# Swapping side chains in a minibinder against the protease Prp

The starting design was a 64-residue minibinder that rested two helices and a loop against the ribosomal processing cysteine protease Prp.

Target sequence: MIAISVRKDGITVSGHAGYAPAGQDIVCAGVSALTQTLIKSIEDLTSDKIKYKISPGGVDIEYRNLSEKAKTLVDSFFVGILMIADEFPDYVRVM

Starting binder: MSEELMDIMVSVFARRVERGLITPRTIKKVMSNFSNMSEEDLDEFLRRAAEETGNEEFLELARQ

Folding the sequences together gives this model.
């Protein structure tokens, strides 16, 4: 199962969906795409500075006092995660 | 917010409360991190979640 925590000061994405074998897991691929898009979008589309760490165990993103643009991007990420969690309820949870 | 997104949020969180995976208080905190969610939208979400789950804690939180 993938766990996503969206907090005022950051985002944590951890675990694996276990929907399919590695390399074929569309749930993991979808969450990964949303997470990577969020990071790149904040970096390329806003002036905000964020810290992040990507590891085999997941992704940690840290920030403070996000601009309105960056807040909108975080909201968009949250919408995408909720849509995946609704379709794959046993593989993704929001906490 | 759109009715469709509201329905998705209620579905996602009601299911997890019924399974004992998350508490209504934690859900309110998580939903409050939605930058473009108004207090009216948050209250509506909490009321619908209460109706869906039968969990009155959501109603208590809606008045805070």
């Amino acid at each position: 199962m993938i766990a996503i925590s969206v907090r005022k000061d950051g985002i944590t994405v951890s675990g694996h969906a276990g929907y399919a074998p590695a390399g074929q897991d569309i749930v993991c691929a979808g969450v990964s795409a949303l997470t990577q898009t969020l990071i790149k979008s904040i970096e390329d589309l806003t002036s905000d500075k964020i810290k992040y760490k990507i590891s085999p165990g997941g992704v940690d993103i840290e920030y403070r006092n996000l601009s309105e643009k960056a807040k909108t991007l975080v909201d968009s990420f949250f919408v995408g995660i909720l849509m995946i969690a609704d379709e794959f309820p046993d593989y993704v949870r929001v906490m | 917010m759109s009715e469709e997104l509201m329905d998705i949020m209620v579905s996602v969180f009601a299911r997890r409360v019924e399974r004992g995976l998350i508490t209504p208080r934690t859900i309110k905190k998580v939903m409050s991190n939605f930058s473009n969610m108004s207090e009216e939208d948050l209250d509506e979400f909490l009321r619908r979640a209460a109706e869906e789950t039968g969990n009155e804690e959501f109603l208590e939180l809606a008045r805070q």

All structures and effects on binding were computed, not measured.

From the binder's first helix, Ile8, Met9, Val12 and Phe13 covered a patch formed by target Leu82, Ala85, Asp86 and Val94. Binder Ser11 hydrogen-bonded to target Asp86, and binder Arg19 paired with target Asp90. From the second helix, Val30 lay against target Phe78 and Met95, while Asn33 reached the target strand carrying Val6. The following loop, including Phe34, met the target helix around Asp75 and Phe78.

Each candidate carried one swap and was compared with the template, the best design up to that point.

## N33S

Once N33S was introduced, the predicted interaction with the target weakened. Binder Asn33 had hydrogen-bonded to the backbone of target Val6 and leaned on Arg7. Serine may have been too short to make that bond, although the candidate could not be placed reliably enough to tell. The template stayed as it was.

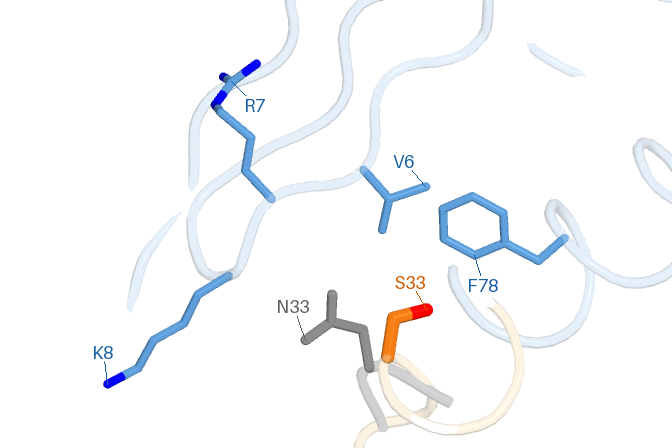
N33S near target Val6, Arg7, Lys8 and Phe78, with the old side chain in gray, the new one in orange and target residues in blue. Only one of the repeated predictions is pictured each time, with dashes for its possible hydrogen bonds; the text goes by what most predictions agree on, which may be fewer bonds.

## N36F

When N36F was modeled, the complex was stabilized. In the binder's loop, Asn36 had hydrogen-bonded to target Asp75 through both backbone and side chain, whereas phenylalanine packed against that residue. Nearby, binder Phe34 exchanged target Asp75 for Val6, while binder Leu5 and Val30 lost touch with target Val79 and Phe78, respectively. The broad ring may have seated the loop better. This candidate became the template.

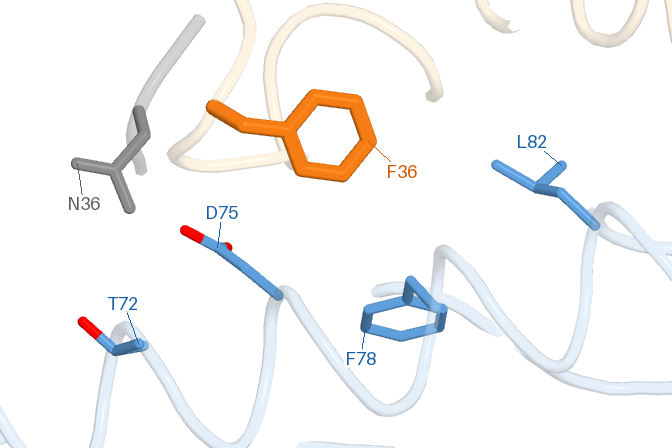
N36F with target Thr72, Asp75, Phe78 and Leu82.

## F36G

The F36G variant was expected to bind far more weakly than the template. Glycine removed the ring that had rested on target Asp75, and no dependable bound arrangement emerged. Lost packing and a more flexible loop were both plausible causes. Phe36 was kept.

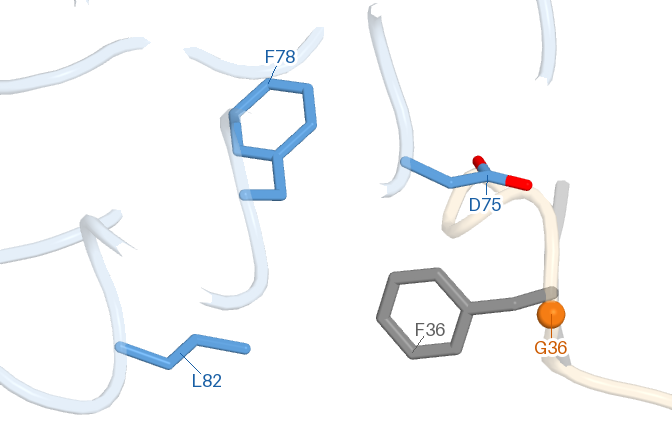
F36G laid onto the earlier design's pose, beside target Asp75, Phe78 and Leu82.

## V30E

Carrying V30E, the binder was predicted to attach much less firmly. Val30, in its second helix, had nestled against target Val6 and Met95. The candidate's position was uncertain, but burying a carboxylate among such nonpolar groups would probably cost it water without supplying a partner charge. The swap was discarded.

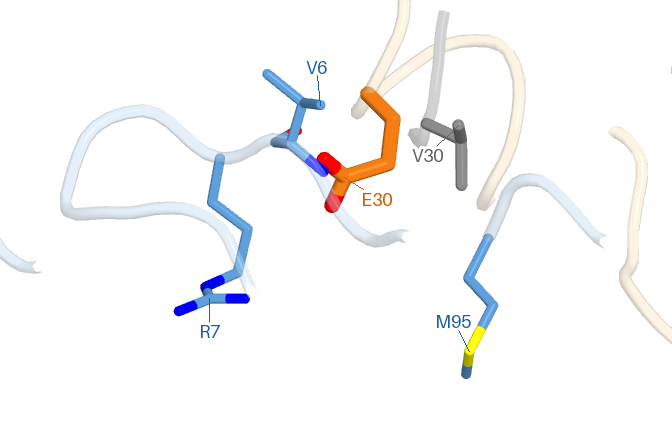
V30E with target Val6, Arg7 and Met95.

## R15A

With R15A in place, the computed interaction persisted essentially unaltered. Arg15, in the binder's first helix, had touched target Pro89 in the starting design but held no lasting contact in this template. Alanine made none either, so there was apparently little to lose. The template retained arginine.

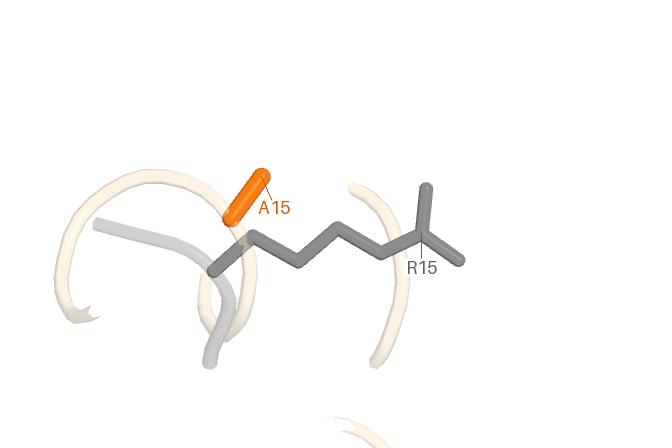
R15A, with no target residue close enough to be drawn.

## N33S revisited

When N33S was modeled on the template containing Phe36, the complex was strongly destabilized. Here binder Asn33 had both touched target Val6 and bonded to its backbone. Serine again left the binding geometry unresolved, and a loss in two backgrounds suggested that the reach of the amide mattered. Asn33 remained.

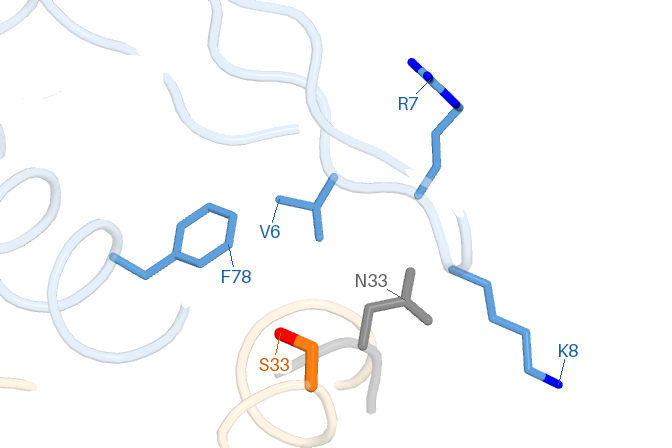
N33S beside target Val6, Arg7, Lys8 and Phe78.

## I8K

Compared with the template, the I8K variant was expected to bind much more weakly. Ile8, in the binder's first helix, had packed against target Leu82 and Asp86. Lysine might have paired with the aspartate, but the candidate found no convincing placement. Its flexible chain perhaps failed to replace the packing of isoleucine, which was retained.

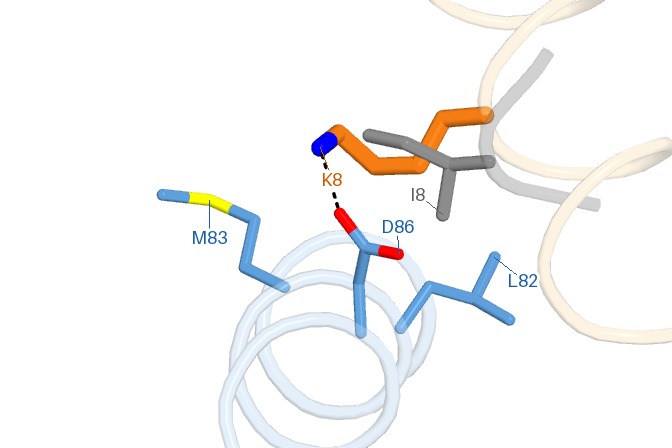
I8K with target Leu82, Met83 and Asp86.

## N33V

With N33V, the binder was predicted to hold the target far less firmly. Valine has no side-chain group able to reproduce the hydrogen bond from binder Asn33 to the backbone of target Val6, and its own contacts could not be established. Neither a small polar residue nor a nonpolar one had replaced asparagine, which pointed to a specific need for its amide. The template was unchanged.

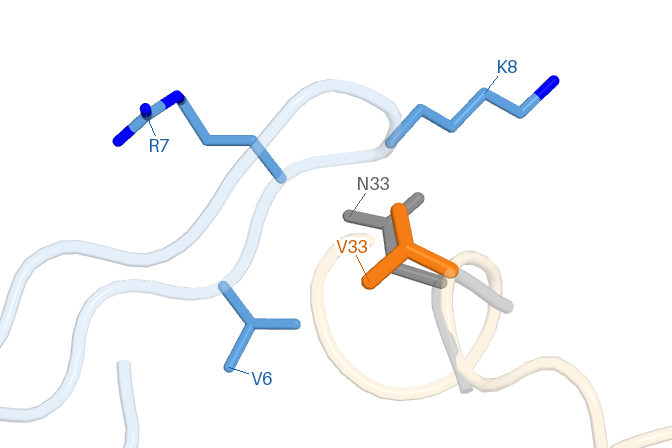
N33V with target Val6, Arg7 and Lys8.

## V30M

Once V30M was introduced, the modeled interaction weakened. Methionine preserved the nonpolar character of the binder position facing target Val6 and Met95, yet gave no trustworthy pose. Taken with the larger loss from glutamate, this suggested that the site preferred a compact side chain as well as an uncharged one. Val30 stayed.

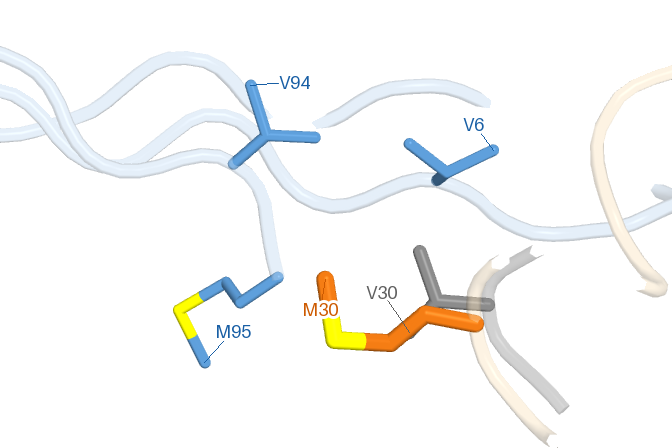
V30M with target Val6, Val94 and Met95.

## L21E

When L21E was modeled, the complex was greatly stabilized. Leu21, in the loop between the binder's first two helices, had made no persistent contact with the target. Glutamate formed a salt bridge with Arg93 on a target strand. The gain probably came from engaging this positive charge without giving up an existing contact. The new template carried both N36F and L21E.

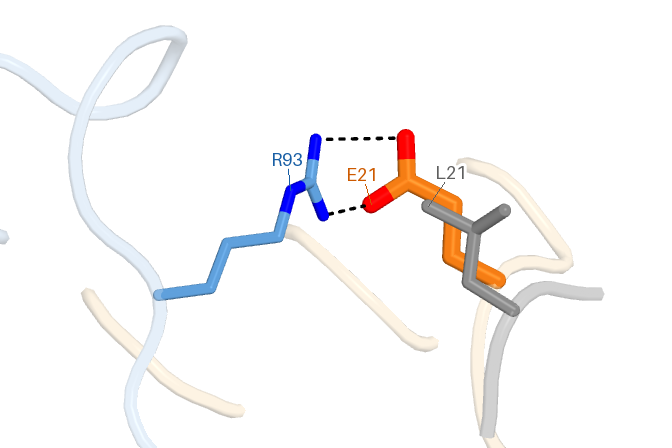
L21E with target Arg93.

## S32D

The S32D variant was expected to bind more weakly than this template. Ser32, in the binder's second helix, had only grazed target Lys8, whereas aspartate hydrogen-bonded to it through its own backbone. No salt bridge appeared despite the opposite charges. The contacts did not explain the loss, and the swap was dropped.

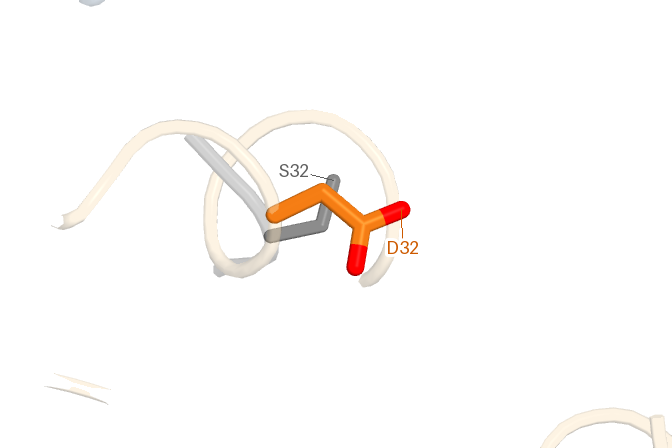
S32D, with no target residue near enough to be shown.

## I22S

Carrying I22S, the binder was predicted to attach more firmly. Neither residue at this loop position held a steady contact with the target. Elsewhere, binder Phe34 gained packing against target Leu82, while binder Arg19 lost its salt bridge to target Asp90. The benefit was presumably indirect, perhaps through the shape of the loop bearing Glu21. I22S joined the template.

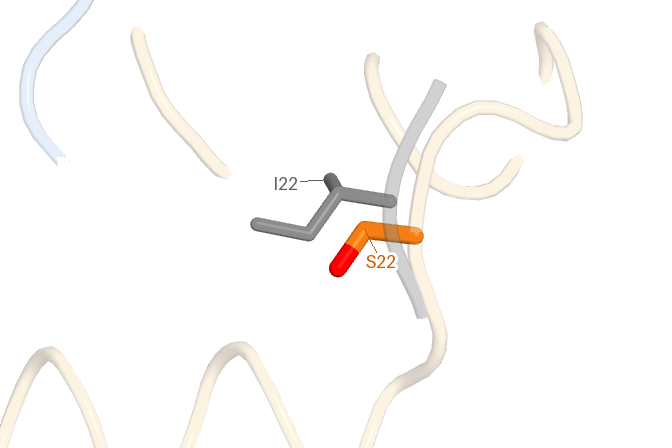
I22S, with no target residue within drawing range.

## I8R

After I8R was introduced, the predicted interaction remained about as strong. Arginine preserved the packing of binder Ile8 against target Leu82 and Asp86, reached Met83 and formed a salt bridge with Asp86. Binder Arg19 regained target Asp90, while binder Phe34 lost target Leu82.

Positive charge alone was therefore unlikely to explain the earlier lysine result, although the templates differed. With no clear gain, Ile8 was kept.

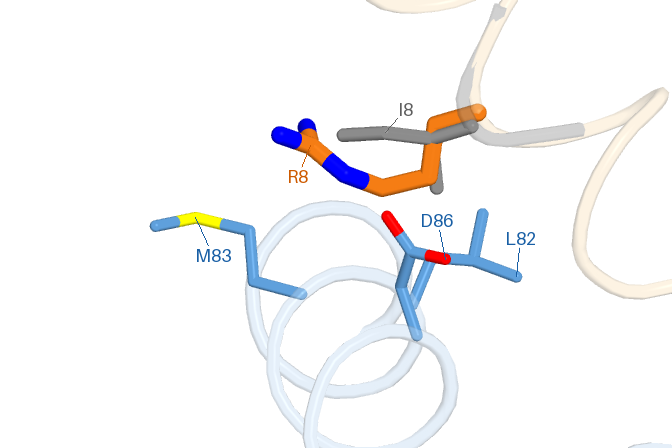
I8R with target Leu82, Met83 and Asp86.

## R16D

When R16D was modeled, the complex became more stable. Arg16, in the binder's first helix, had hydrogen-bonded to the backbone of target Val94 but also pressed against the like-charged Arg93. Aspartate formed a salt bridge with Arg93 instead, and turning repulsion into attraction was the likely benefit.

The neighbors adjusted as well. Binder Glu21 traded its salt bridge with target Arg93 for a hydrogen bond from its own backbone. Binder Arg15 bonded to the backbone of target Ala85, binder Arg19 paired with target Asp90, and binder Phe34 left target Leu82. R16D was carried forward.

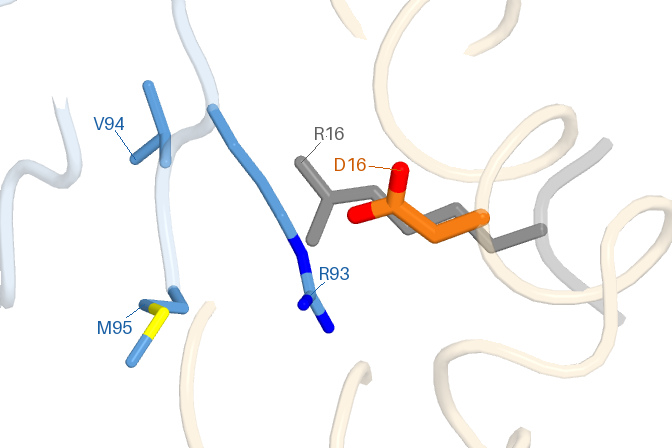
R16D with target Arg93, Val94 and Met95.

## F36G revisited

On the updated template, F36G was expected to weaken binding, though less severely than before. Glycine replaced the ring's packing against target Asp75 with a backbone hydrogen bond. Contacts from the starting design returned, with binder Leu5, Val30 and Phe34 meeting target Val79, Phe78 and Asp75, respectively. However, binder Arg15, Asp16 and Val30 lost their respective links to target Ala85, Arg93 and Val6. Phe36 thus seemed to influence how the whole binder sat, and it was retained.

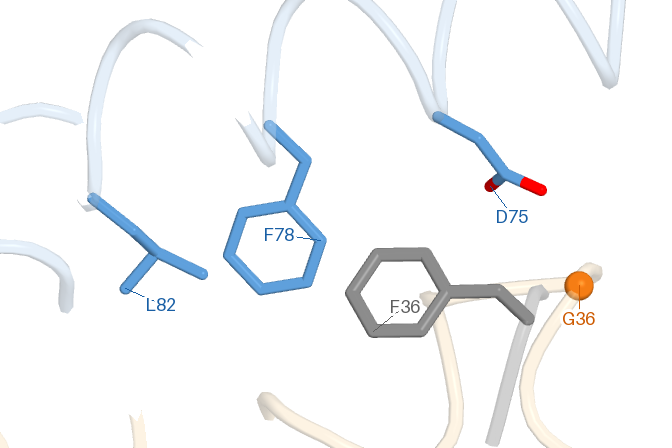
F36G with target Asp75, Phe78 and Leu82.

## S11K

Carrying S11K, the binder was predicted to attach with about equal firmness. Ser11, in its first helix, had hydrogen-bonded to target Asp86, while lysine lay against that residue and formed a salt bridge. The cost of ordering a long side chain may have offset the added attraction. Serine stayed.

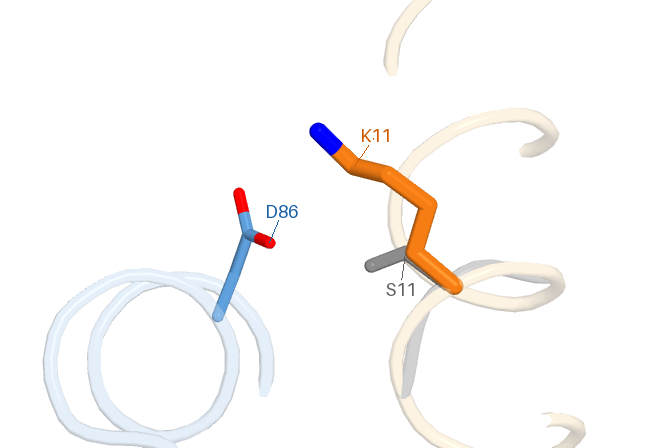
S11K with target Asp86.

## R19K

Once R19K was introduced, the computed interaction was essentially unchanged. Both arginine and lysine bridged from the binder's first helix to Asp90 in a target loop, suggesting that either positive group could serve. The template kept Arg19.

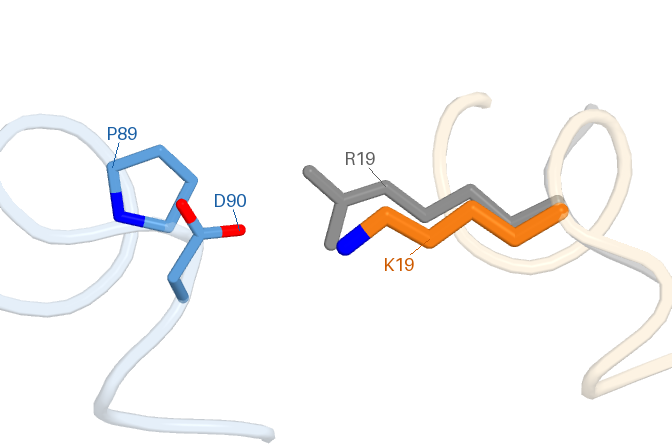
R19K with target Pro89 and Asp90.

## The resulting design

The best design combined R16D, L21E, I22S and N36F. It had a confidently modeled interface and was predicted to bind far better than the starting design.

Final binder: MSEELMDIMVSVFARDVERGESTPRTIKKVMSNFSFMSEEDLDEFLRRAAEETGNEEFLELARQ

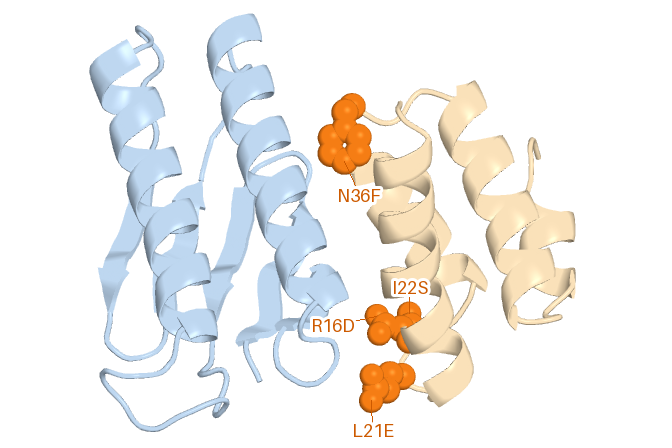
The whole final complex, with the target in pale blue, the binder in pale orange and the side chains that differ from the start as orange spheres.

## What the predictions favored

The favored binder had a nonpolar core, with its Ile8, Met9, Val12 and Phe13 covering the surface around target Leu82, and its Phe34 against target Val6 and Phe78. Of these positions only 8 was varied, tolerating arginine in one template but not lysine in another. The predictions also favored compact, nonpolar valine at binder position 30, asparagine at 33 to bond with the backbone of target Val6, and a phenylalanine ring at 36 against target Asp75.

Beside this core, they favored acidic residues at binder positions 16 and 21 near target Arg93, and serine over isoleucine at 22. Either arginine or lysine at 19 suited target Asp90, and either serine or lysine at 11 suited target Asp86. The binder choices they argued against were arginine at 16, glutamate or methionine at 30, aspartate at 32, serine or valine at 33, and glycine at 36.